# A nanobody against a winged helix-turn-helix domain

The surface this nanobody covers is mostly helical, with a leucine and a tyrosine set among small polar side chains and charged ones. It belongs to a winged helix-turn-helix domain-containing protein from Halalkalirubrum salinum. All structures and outcomes here are computed predictions, untested in the lab.

Target: MASRPRSLADTGARDPDTATQQVFDALADTDSRLILGATETAMTAAEIAEACSIPLSTTYRKIDRLVETPLLEERTRFDADGDHCSEYVASVESLSIEFDTSGAAVELEMNGADSLAGLLGGPAAASAD

Starting nanobody: QVQLVESGGGLVQAGASLRLSCAASGSTLNGDYSVMGWYRQAPGKQRELVAAIRTSRGTTNYADSVKGRFTISRDRAKNMVYLQMNSLKPEDTAVYYCNFDQVSDSGETNSWGQGTQVTVSS

Predicted complex (target, then binder):
Amino acid sequence: MASRPRSLADTGARDPDTATQQVFDALADTDSRLILGATETAMTAAEIAEACSIPLSTTYRKIDRLVETPLLEERTRFDADGDHCSEYVASVESLSIEFDTSGAAVELEMNGADSLAGLLGGPAAASAD
Amino acid sequence: QVQLVESGGGLVQAGASLRLSCAASGSTLNGDYSVMGWYRQAPGKQRELVAAIRTSRGTTNYADSVKGRFTISRDRAKNMVYLQMNSLKPEDTAVYYCNFDQVSDSGETNSWGQGTQVTVSS
């Protein structure tokens, strides 16, 4: 399922140059790329650590940096006992980089699940994206 | 170097409760990326995560097999970690190990206690 590409600036970033740098910094890191590849479905930090063979402490450090980018989404889950935990899922399928006189621009191909949720009653942002 | 000493294990009947304690001592135990937790190993099986707590933020993780029954906590002194184990089952029988896992600019530290036996009879 292919998502429509989006400019990194369209993801709501406060400062596009900082957002671009954070994405590049994250993708330069091997552990972060493994995490993005493993989180096709929502996973807890412990599940990610096991799947990627990364220590849990390091996993938290990488996840904290990734959730500052549009690459990884944090979700809060409440279980039957009222406890909550965080789960993480990759938000993008792919990205492309274009160069122009203003530097590098990053375009994101978002996961299709967000497109379906928008179709069911969202404002004009739904399937038009 | 961090030293960990577990206590509180024992023999109990199914449905009972136990509380494990882990005393930690040594160099800095407080960092943004420090995790304390409990792992267990039954005979012939691989060591598995039971519960972990990120010390700076208190974020917890539990194995699916213990969710709703076990609770990890850290006391106010922040040098103790506890595992409250309720509704114990025979399959919870294992040696339980306390773990300290930390990453910093100087590298990773991974320390283990010697373990405490928990045996749950049917």
């Amino acid at each position: 399922m292919a998502s429509r590409p989006r400019s990194l600036a369209d993801t709501g970033a406060r400062d596009p140059d900082t957002a671009t740098q954070q994405v590049f910094d994250a993708l330069a890191d091997t552990d972060s790329r493994l995490i993005l590849g493993a989180t096709e479905t929502a996973m807890t930090a412990a599940e990610i650590a096991e799947a990627c063979s990364i220590p849990l402490s390091t996993t938290y450090r990488k996840i904290d940096r990734l959730v500052e980018t549009p690459l990884l989404e944090e979700r809060t889950r409440f279980d039957a006992d009222g406890d909550h935990c965080s789960e993480y899922v990759a938000s993008v399928e792919s990205l492309s980089i274009e160069f122009d006189t203003s530097g590098a621009a990053v375009e994101l191909e978002m996961n299709g699940a967000d497109s379906l949720a928008g179709l069911l009653g969202g404002p004009a942002a739904a399937s038009a994206d | 170097q961090v030293q960990l000493v577990e206590s509180g294990g024992g023999l109990v009947q199914a449905g009972a409760s136990l509380r494990l304690s882990c005393a930690a001592s040594g160099s800095t135990l407080n960092g943004d990326y420090s995790v304390m937790g409990w792992y267990r190993q039954a005979p012939g099986k691989q060591r598995e995560l039971v519960a972990a707590i990120r010390t700076s933020r208190g974020t917890t993780n539990y194995a699916d097999s213990v969710k709703g029954r076990f609770t990890i906590s850290r006391d106010r002194a922040k040098n103790m970690v506890y595992l409250q184990m309720n509704s114990l089952k025979p399959e919870d029988t294992a040696v339980y190990y306390c773990n300290f896992d930390q990453v910093s600019d100087s590298g990773e530290t991974n320390s283990w206690g010697q373990g405490t036996q928990v045996t749950v009879s049917s």

Residues are numbered sequentially along each chain, not by an antibody scheme. Each mutant is made from, and compared with, the parent: the best nanobody so far.

## Around target Leu56 and Ser57

The first edit is alanine 52 to valine, in CDR2, where the alanine only grazes target Leu56. The mutant is predicted to bind more tightly and becomes the parent. Valine rests against the leucine, its extra methyl groups probably adding hydrophobic contact.

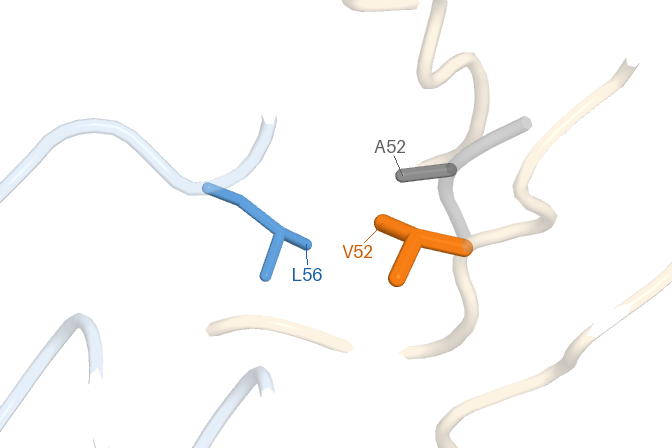
Alanine 52 to valine beside target Leu56, with the old side chain gray, the new one orange and the target blue. Dashes in these pictures mark polar contacts in a single prediction; a bond that most other predictions lack is treated as absent in the text.

In CDR3, aspartate 101 to glycine comes with valine 103 to leucine. Asp101 hydrogen-bonds to target Ser57 and the backbone of target Leu56 and Ser57, while Val103 lies against target Ser57 and Arg61. Predicted binding drops sharply. No reliable bound arrangement emerges, and either edit could be responsible.

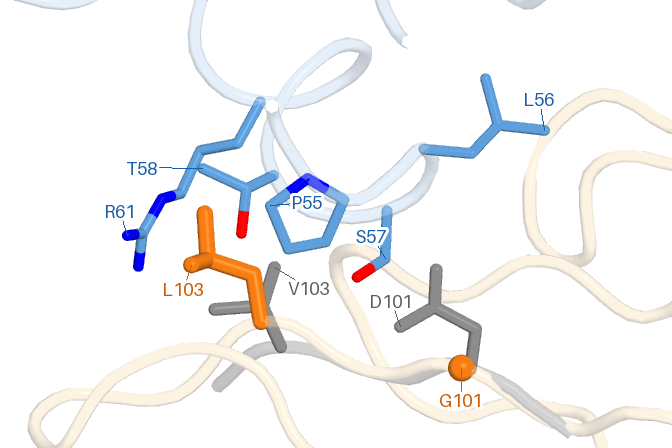
Aspartate 101 to glycine and valine 103 to leucine, laid onto the parent's pose near target Leu56, Ser57 and Arg61.

Aspartate 101 to serine, alone, changes that same hydrogen-bonding side chain. The computed verdict is greatly reduced binding, again without a convincing placement. A carboxylate suits the exposed backbone amides at the start of a helix, and short, neutral serine is probably a poor substitute.

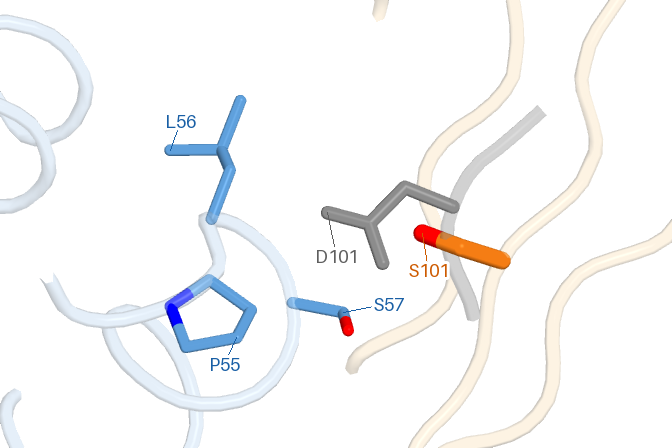
Aspartate 101 to serine beside target Pro55, Leu56 and Ser57.

## The helix face from target Pro55 to Asp64

Next come threonine 59 to asparagine and glutamine 102 to glutamate. The threonine sits against target Tyr60, and the glutamine brushes target Ser57. The pair is predicted to outperform the parent, and both edits are kept. Their own contacts stay the same, but binder Val103 now touches target Thr58 and binder Glu108 hydrogen-bonds to it, suggesting a better-seated CDR3.

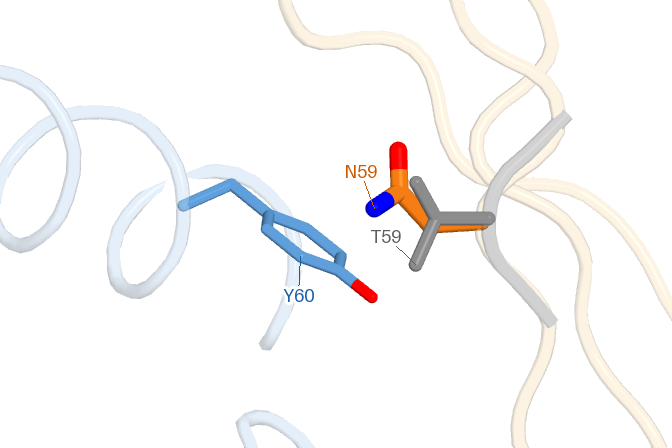
Threonine 59 to asparagine at target Tyr60, with the old binder laid onto the new pose.

Valine 103 to proline replaces a side chain spanning target Ser57, Thr58 and Arg61. It is modelled as strongly detrimental. Proline reaches only target Ser57, and the hydrogen bonds from binder Tyr33 to target Asp64 and binder Glu108 to target Thr58 disappear. Its rigid ring may distort the loop.

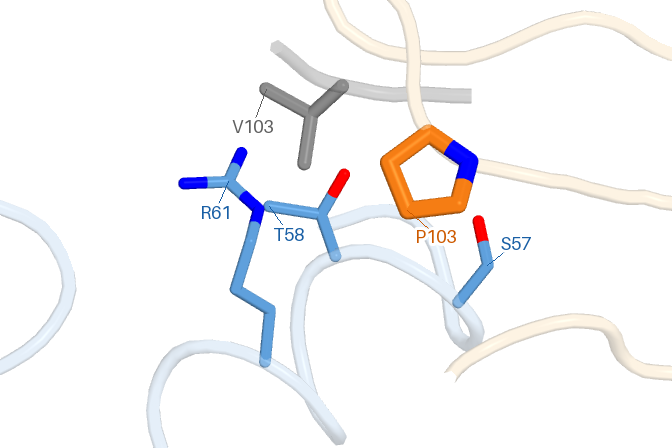
Valine 103 to proline beside target Ser57, Thr58 and Arg61.

Tyrosine 33 to glycine, in CDR1, is paired with serine 104 to asparagine. Tyr33 lies across target Tyr60, Arg61 and Asp64, hydrogen-bonding to the last, and the serine's backbone bonds to target Arg61. Expected binding is far looser, with no dependable pose. Losing the ring is a plausible cause, though this pair cannot isolate it.

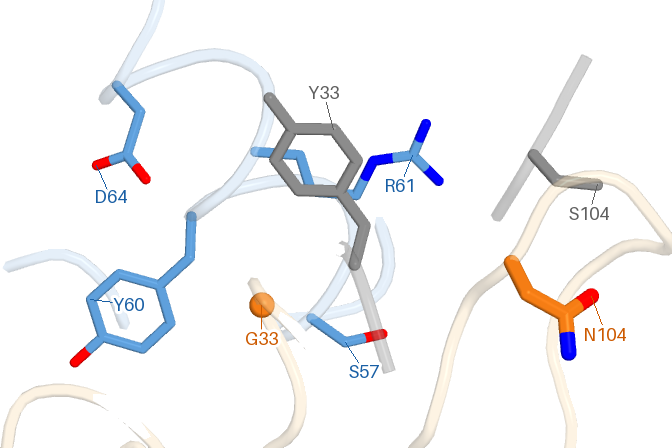
Tyrosine 33 to glycine and serine 104 to asparagine near target Tyr60, Arg61 and Asp64.

Aspartate 101 to asparagine and glutamate 108 to threonine neutralize two acids. The first holds target Leu56 and Ser57, and the second touches target Pro55 and bonds to Thr58. Modelled binding falls steeply, and the nanobody's position becomes uncertain. Asparagine nearly preserves aspartate's shape, so charge may matter, but the threonine could also contribute.

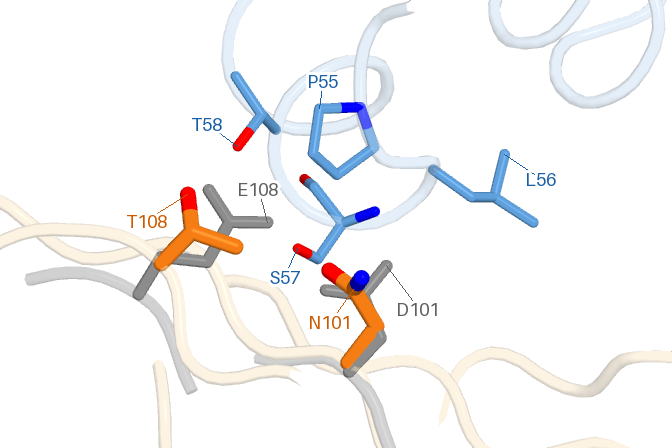
Aspartate 101 to asparagine and glutamate 108 to threonine, laid onto the parent's pose by target Pro55 through Thr58.

Glutamate 108 to proline changes only the partner of target Pro55 and Thr58. The predicted verdict is reduced binding. Proline merely skims both and cannot make the glutamate's hydrogen bond, a likely part of the cost. Binder Tyr33 also loses its bond to target Asp64, and binder Val52 its packing against target Leu56.

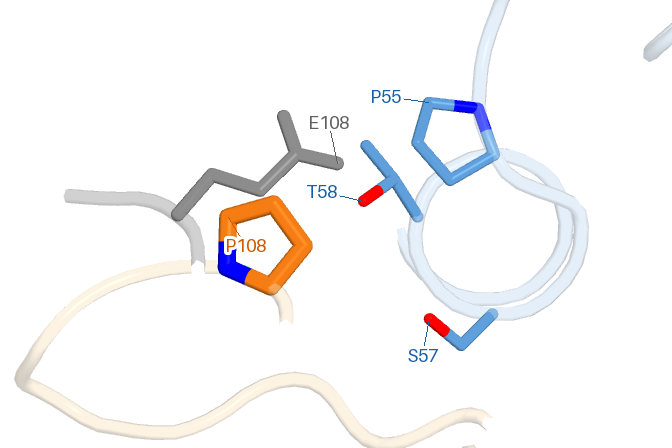
Glutamate 108 to proline beside target Pro55, Ser57 and Thr58.

## Around target Tyr60 and Ala46

Asparagine 59 to arginine, beside target Tyr60, comes with glutamate 102 to aspartate, at the fringe of target Ser57. This mutant is computed to underperform the parent. Arginine leaves the ring for a salt bridge with target Glu74 and a hydrogen bond to target Tyr88. Binder Tyr33 gains contact with target Ser57 but loses its bond to target Asp64. The gains apparently do not cover the losses.

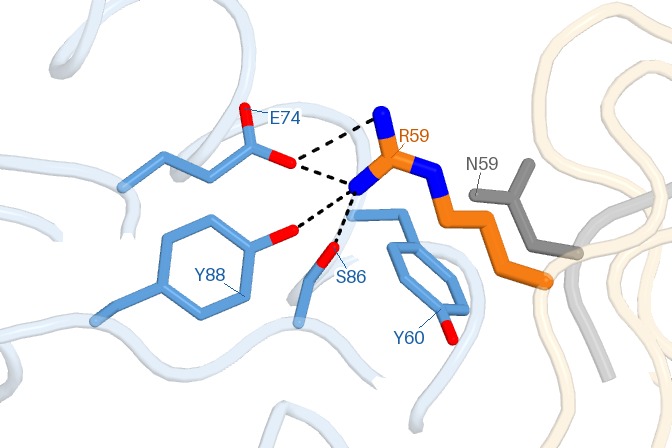
Asparagine 59 to arginine among target Tyr60, Glu74 and Tyr88.

Arginine 54 to isoleucine and asparagine 61 to serine both fall in CDR2. Arg54 leans on target Tyr60 and forms a salt bridge with target Asp64. Asn61 nestles against target Ala46, hydrogen-bonding to its backbone and to target Tyr60. The prediction is heavily unfavorable, with no trustworthy complex. Isoleucine has no charge and serine less reach, so both may contribute.

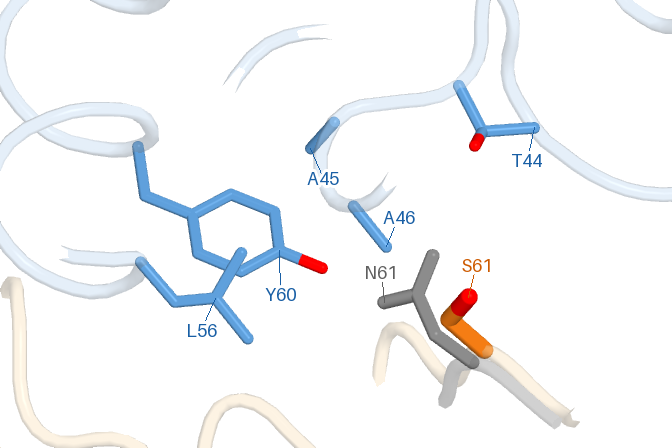
Asparagine 61 to serine near target Ala46, Leu56 and Tyr60.

Tyrosine 33 to arginine and asparagine 61 to glutamine alter the ring over target Tyr60, Arg61 and Asp64 and the amide at target Ala46. Binding is predicted to be much looser. The nanobody docks differently, with Arg33 touching target Tyr60 and salt-bridging to target Asp64, and Gln61 against target Phe78. The longer side chains may not fit the original arrangement.

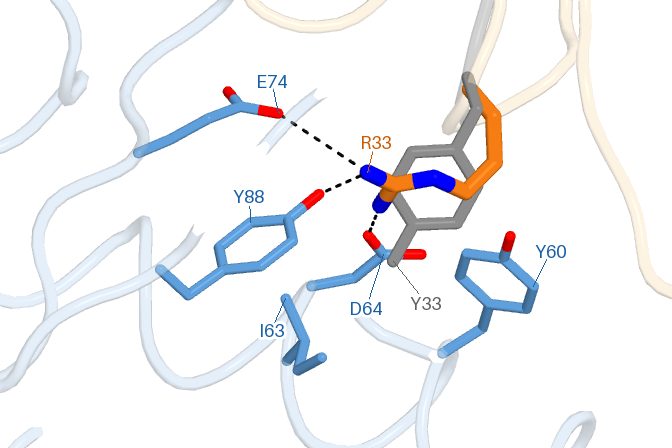
Tyrosine 33 to arginine near target Tyr60 and Asp64, with the old binder laid onto the new pose.

## The margins of the interface

Serine 34 to valine, at a position with no consistent target contact, comes with valine 52 to alanine, reversing the edit against target Leu56. Predicted binding goes up, and this mutant becomes the parent. Val34 makes no steady contact either and Ala52 only grazes the leucine, but binder Thr60 gains a hydrogen bond to the backbone of target His84. Val34 may help indirectly by shaping the loops, though the edits' own contacts do not explain the gain.

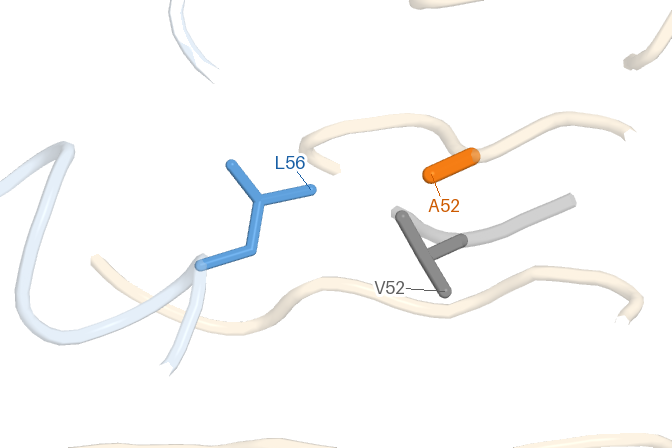
Valine 52 to alanine beside target Leu56.

Serine 104 to asparagine now appears alone, in a parent whose serine lightly touches target Arg61. The computed verdict is essentially unchanged binding, so the serine stays. Asn104 bonds to that arginine through its backbone, which needs no particular side chain. This points to glycine 33 as the trouble in the earlier pairing.

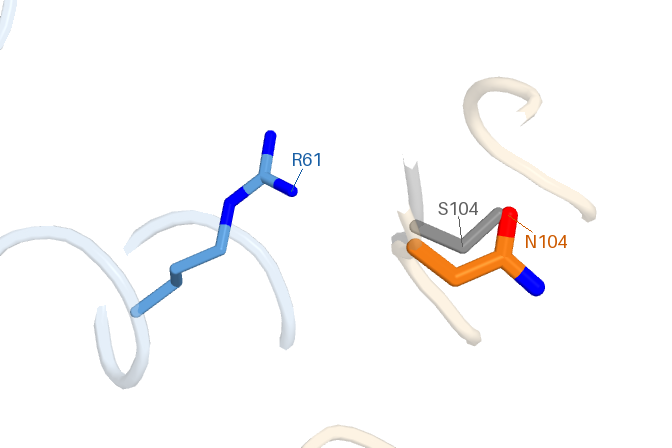
Serine 104 to asparagine beside target Arg61.

## The neighbors of target Tyr60 and Arg61

Asparagine 59 to arginine also returns alone, replacing the amide against target Tyr60. It is predicted to trail the parent. Arginine again reaches target Glu74 and Tyr88, while binder Thr60 loses its bonds to target His84. A compact residue that stays by the ring seems preferable to an extra salt bridge.

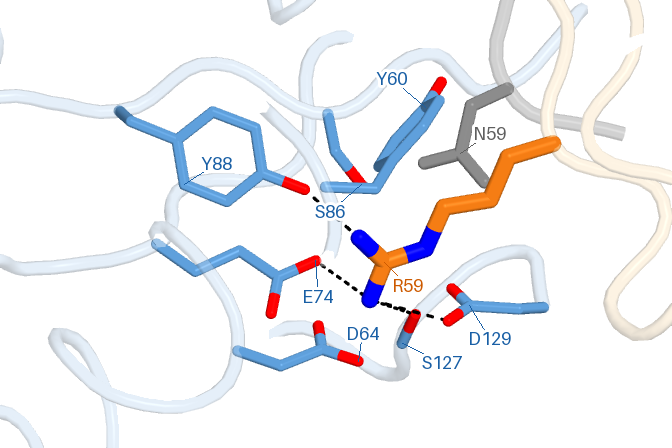
Asparagine 59 to arginine with target Tyr60, Glu74 and Tyr88.

Asparagine 61 to threonine changes the link to target Ala46 and Tyr60, and serine 104 to histidine the glancing contact with target Arg61. Together they are modelled as severely detrimental. His104 makes a backbone bond to the arginine. Thr61 still touches target Ala46 but makes neither of the amide's hydrogen bonds, and binder Thr60's bonds to target His84 go too, making position 61 the likelier cause.

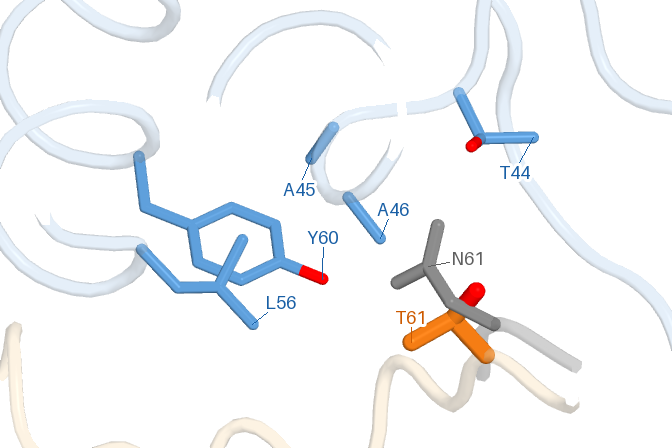
Asparagine 61 to threonine near target Ala46 and Tyr60.

Tyrosine 33 to histidine swaps the ring covering target Tyr60, Arg61 and Asp64. Expected binding is looser than the parent's. Histidine keeps the hydrogen bond to the aspartate but packs against only the other two. Binder Thr60 loses a backbone bond with target His84, and binder Asp101 its bond to target Leu56, so the smaller ring may shift the whole fit.

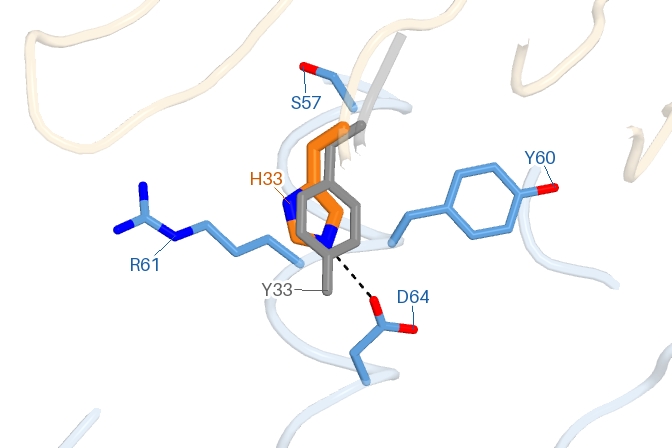
Tyrosine 33 to histidine against target Tyr60, Arg61 and Asp64.

Alanine 52 to proline, next to target Leu56, joins arginine 54 to lysine, at target Tyr60 and Asp64. Predicted binding falls a long way. Proline packs against the leucine and lysine keeps the arginine's contacts, yet binder Thr60 and Asn61 lose their bonds to the backbone of target His84 and Ala46. One or both edits probably displace CDR2.

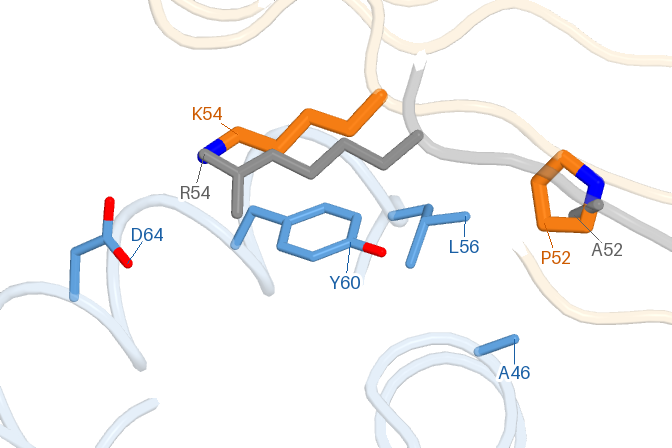
Alanine 52 to proline and arginine 54 to lysine near target Ala46, Leu56, Tyr60 and Asp64.

## The whole interface

The best design carries serine 34 to valine, threonine 59 to asparagine and glutamine 102 to glutamate. It is predicted to bind far better than the starting nanobody, with moderate confidence in the modelled interface.

Final nanobody: QVQLVESGGGLVQAGASLRLSCAASGSTLNGDYVVMGWYRQAPGKQRELVAAIRTSRGNTNYADSVKGRFTISRDRAKNMVYLQMNSLKPEDTAVYYCNFDEVSDSGETNSWGQGTQVTVSS

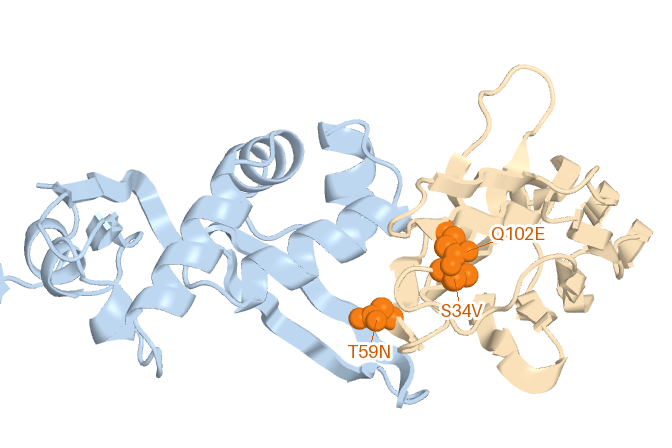
The final complex, with the target pale blue, the binder pale orange and side chains that differ from the start as orange spheres.

At the start of the target helix, the predictions favor binder Asp101, whose carboxylate holds target Leu56 and Ser57. Beside it, they favor hydrophobic Val103 and a hydrogen-bonding Glu108 facing target Thr58. Further along, they favor the large ring of binder Tyr33 over target Tyr60, Arg61 and Asp64. Binder Arg54 and Arg57 pair with that aspartate and binder Val35 covers target Leu56, although Arg54 is never edited alone and the other two are never edited.

In CDR2, the predictions favor a compact residue at 59, asparagine at 61 to bridge target Ala46 and Tyr60, and a loop shape that lets binder Thr60 meet the backbone of target His84. Alanine and valine can each serve at 52, depending on context. The models argue against replacing binder Asp101, shrinking Tyr33, putting proline at 103 or 108, and accepting a new side-chain contact at the cost of hydrogen bonds to the target's backbone.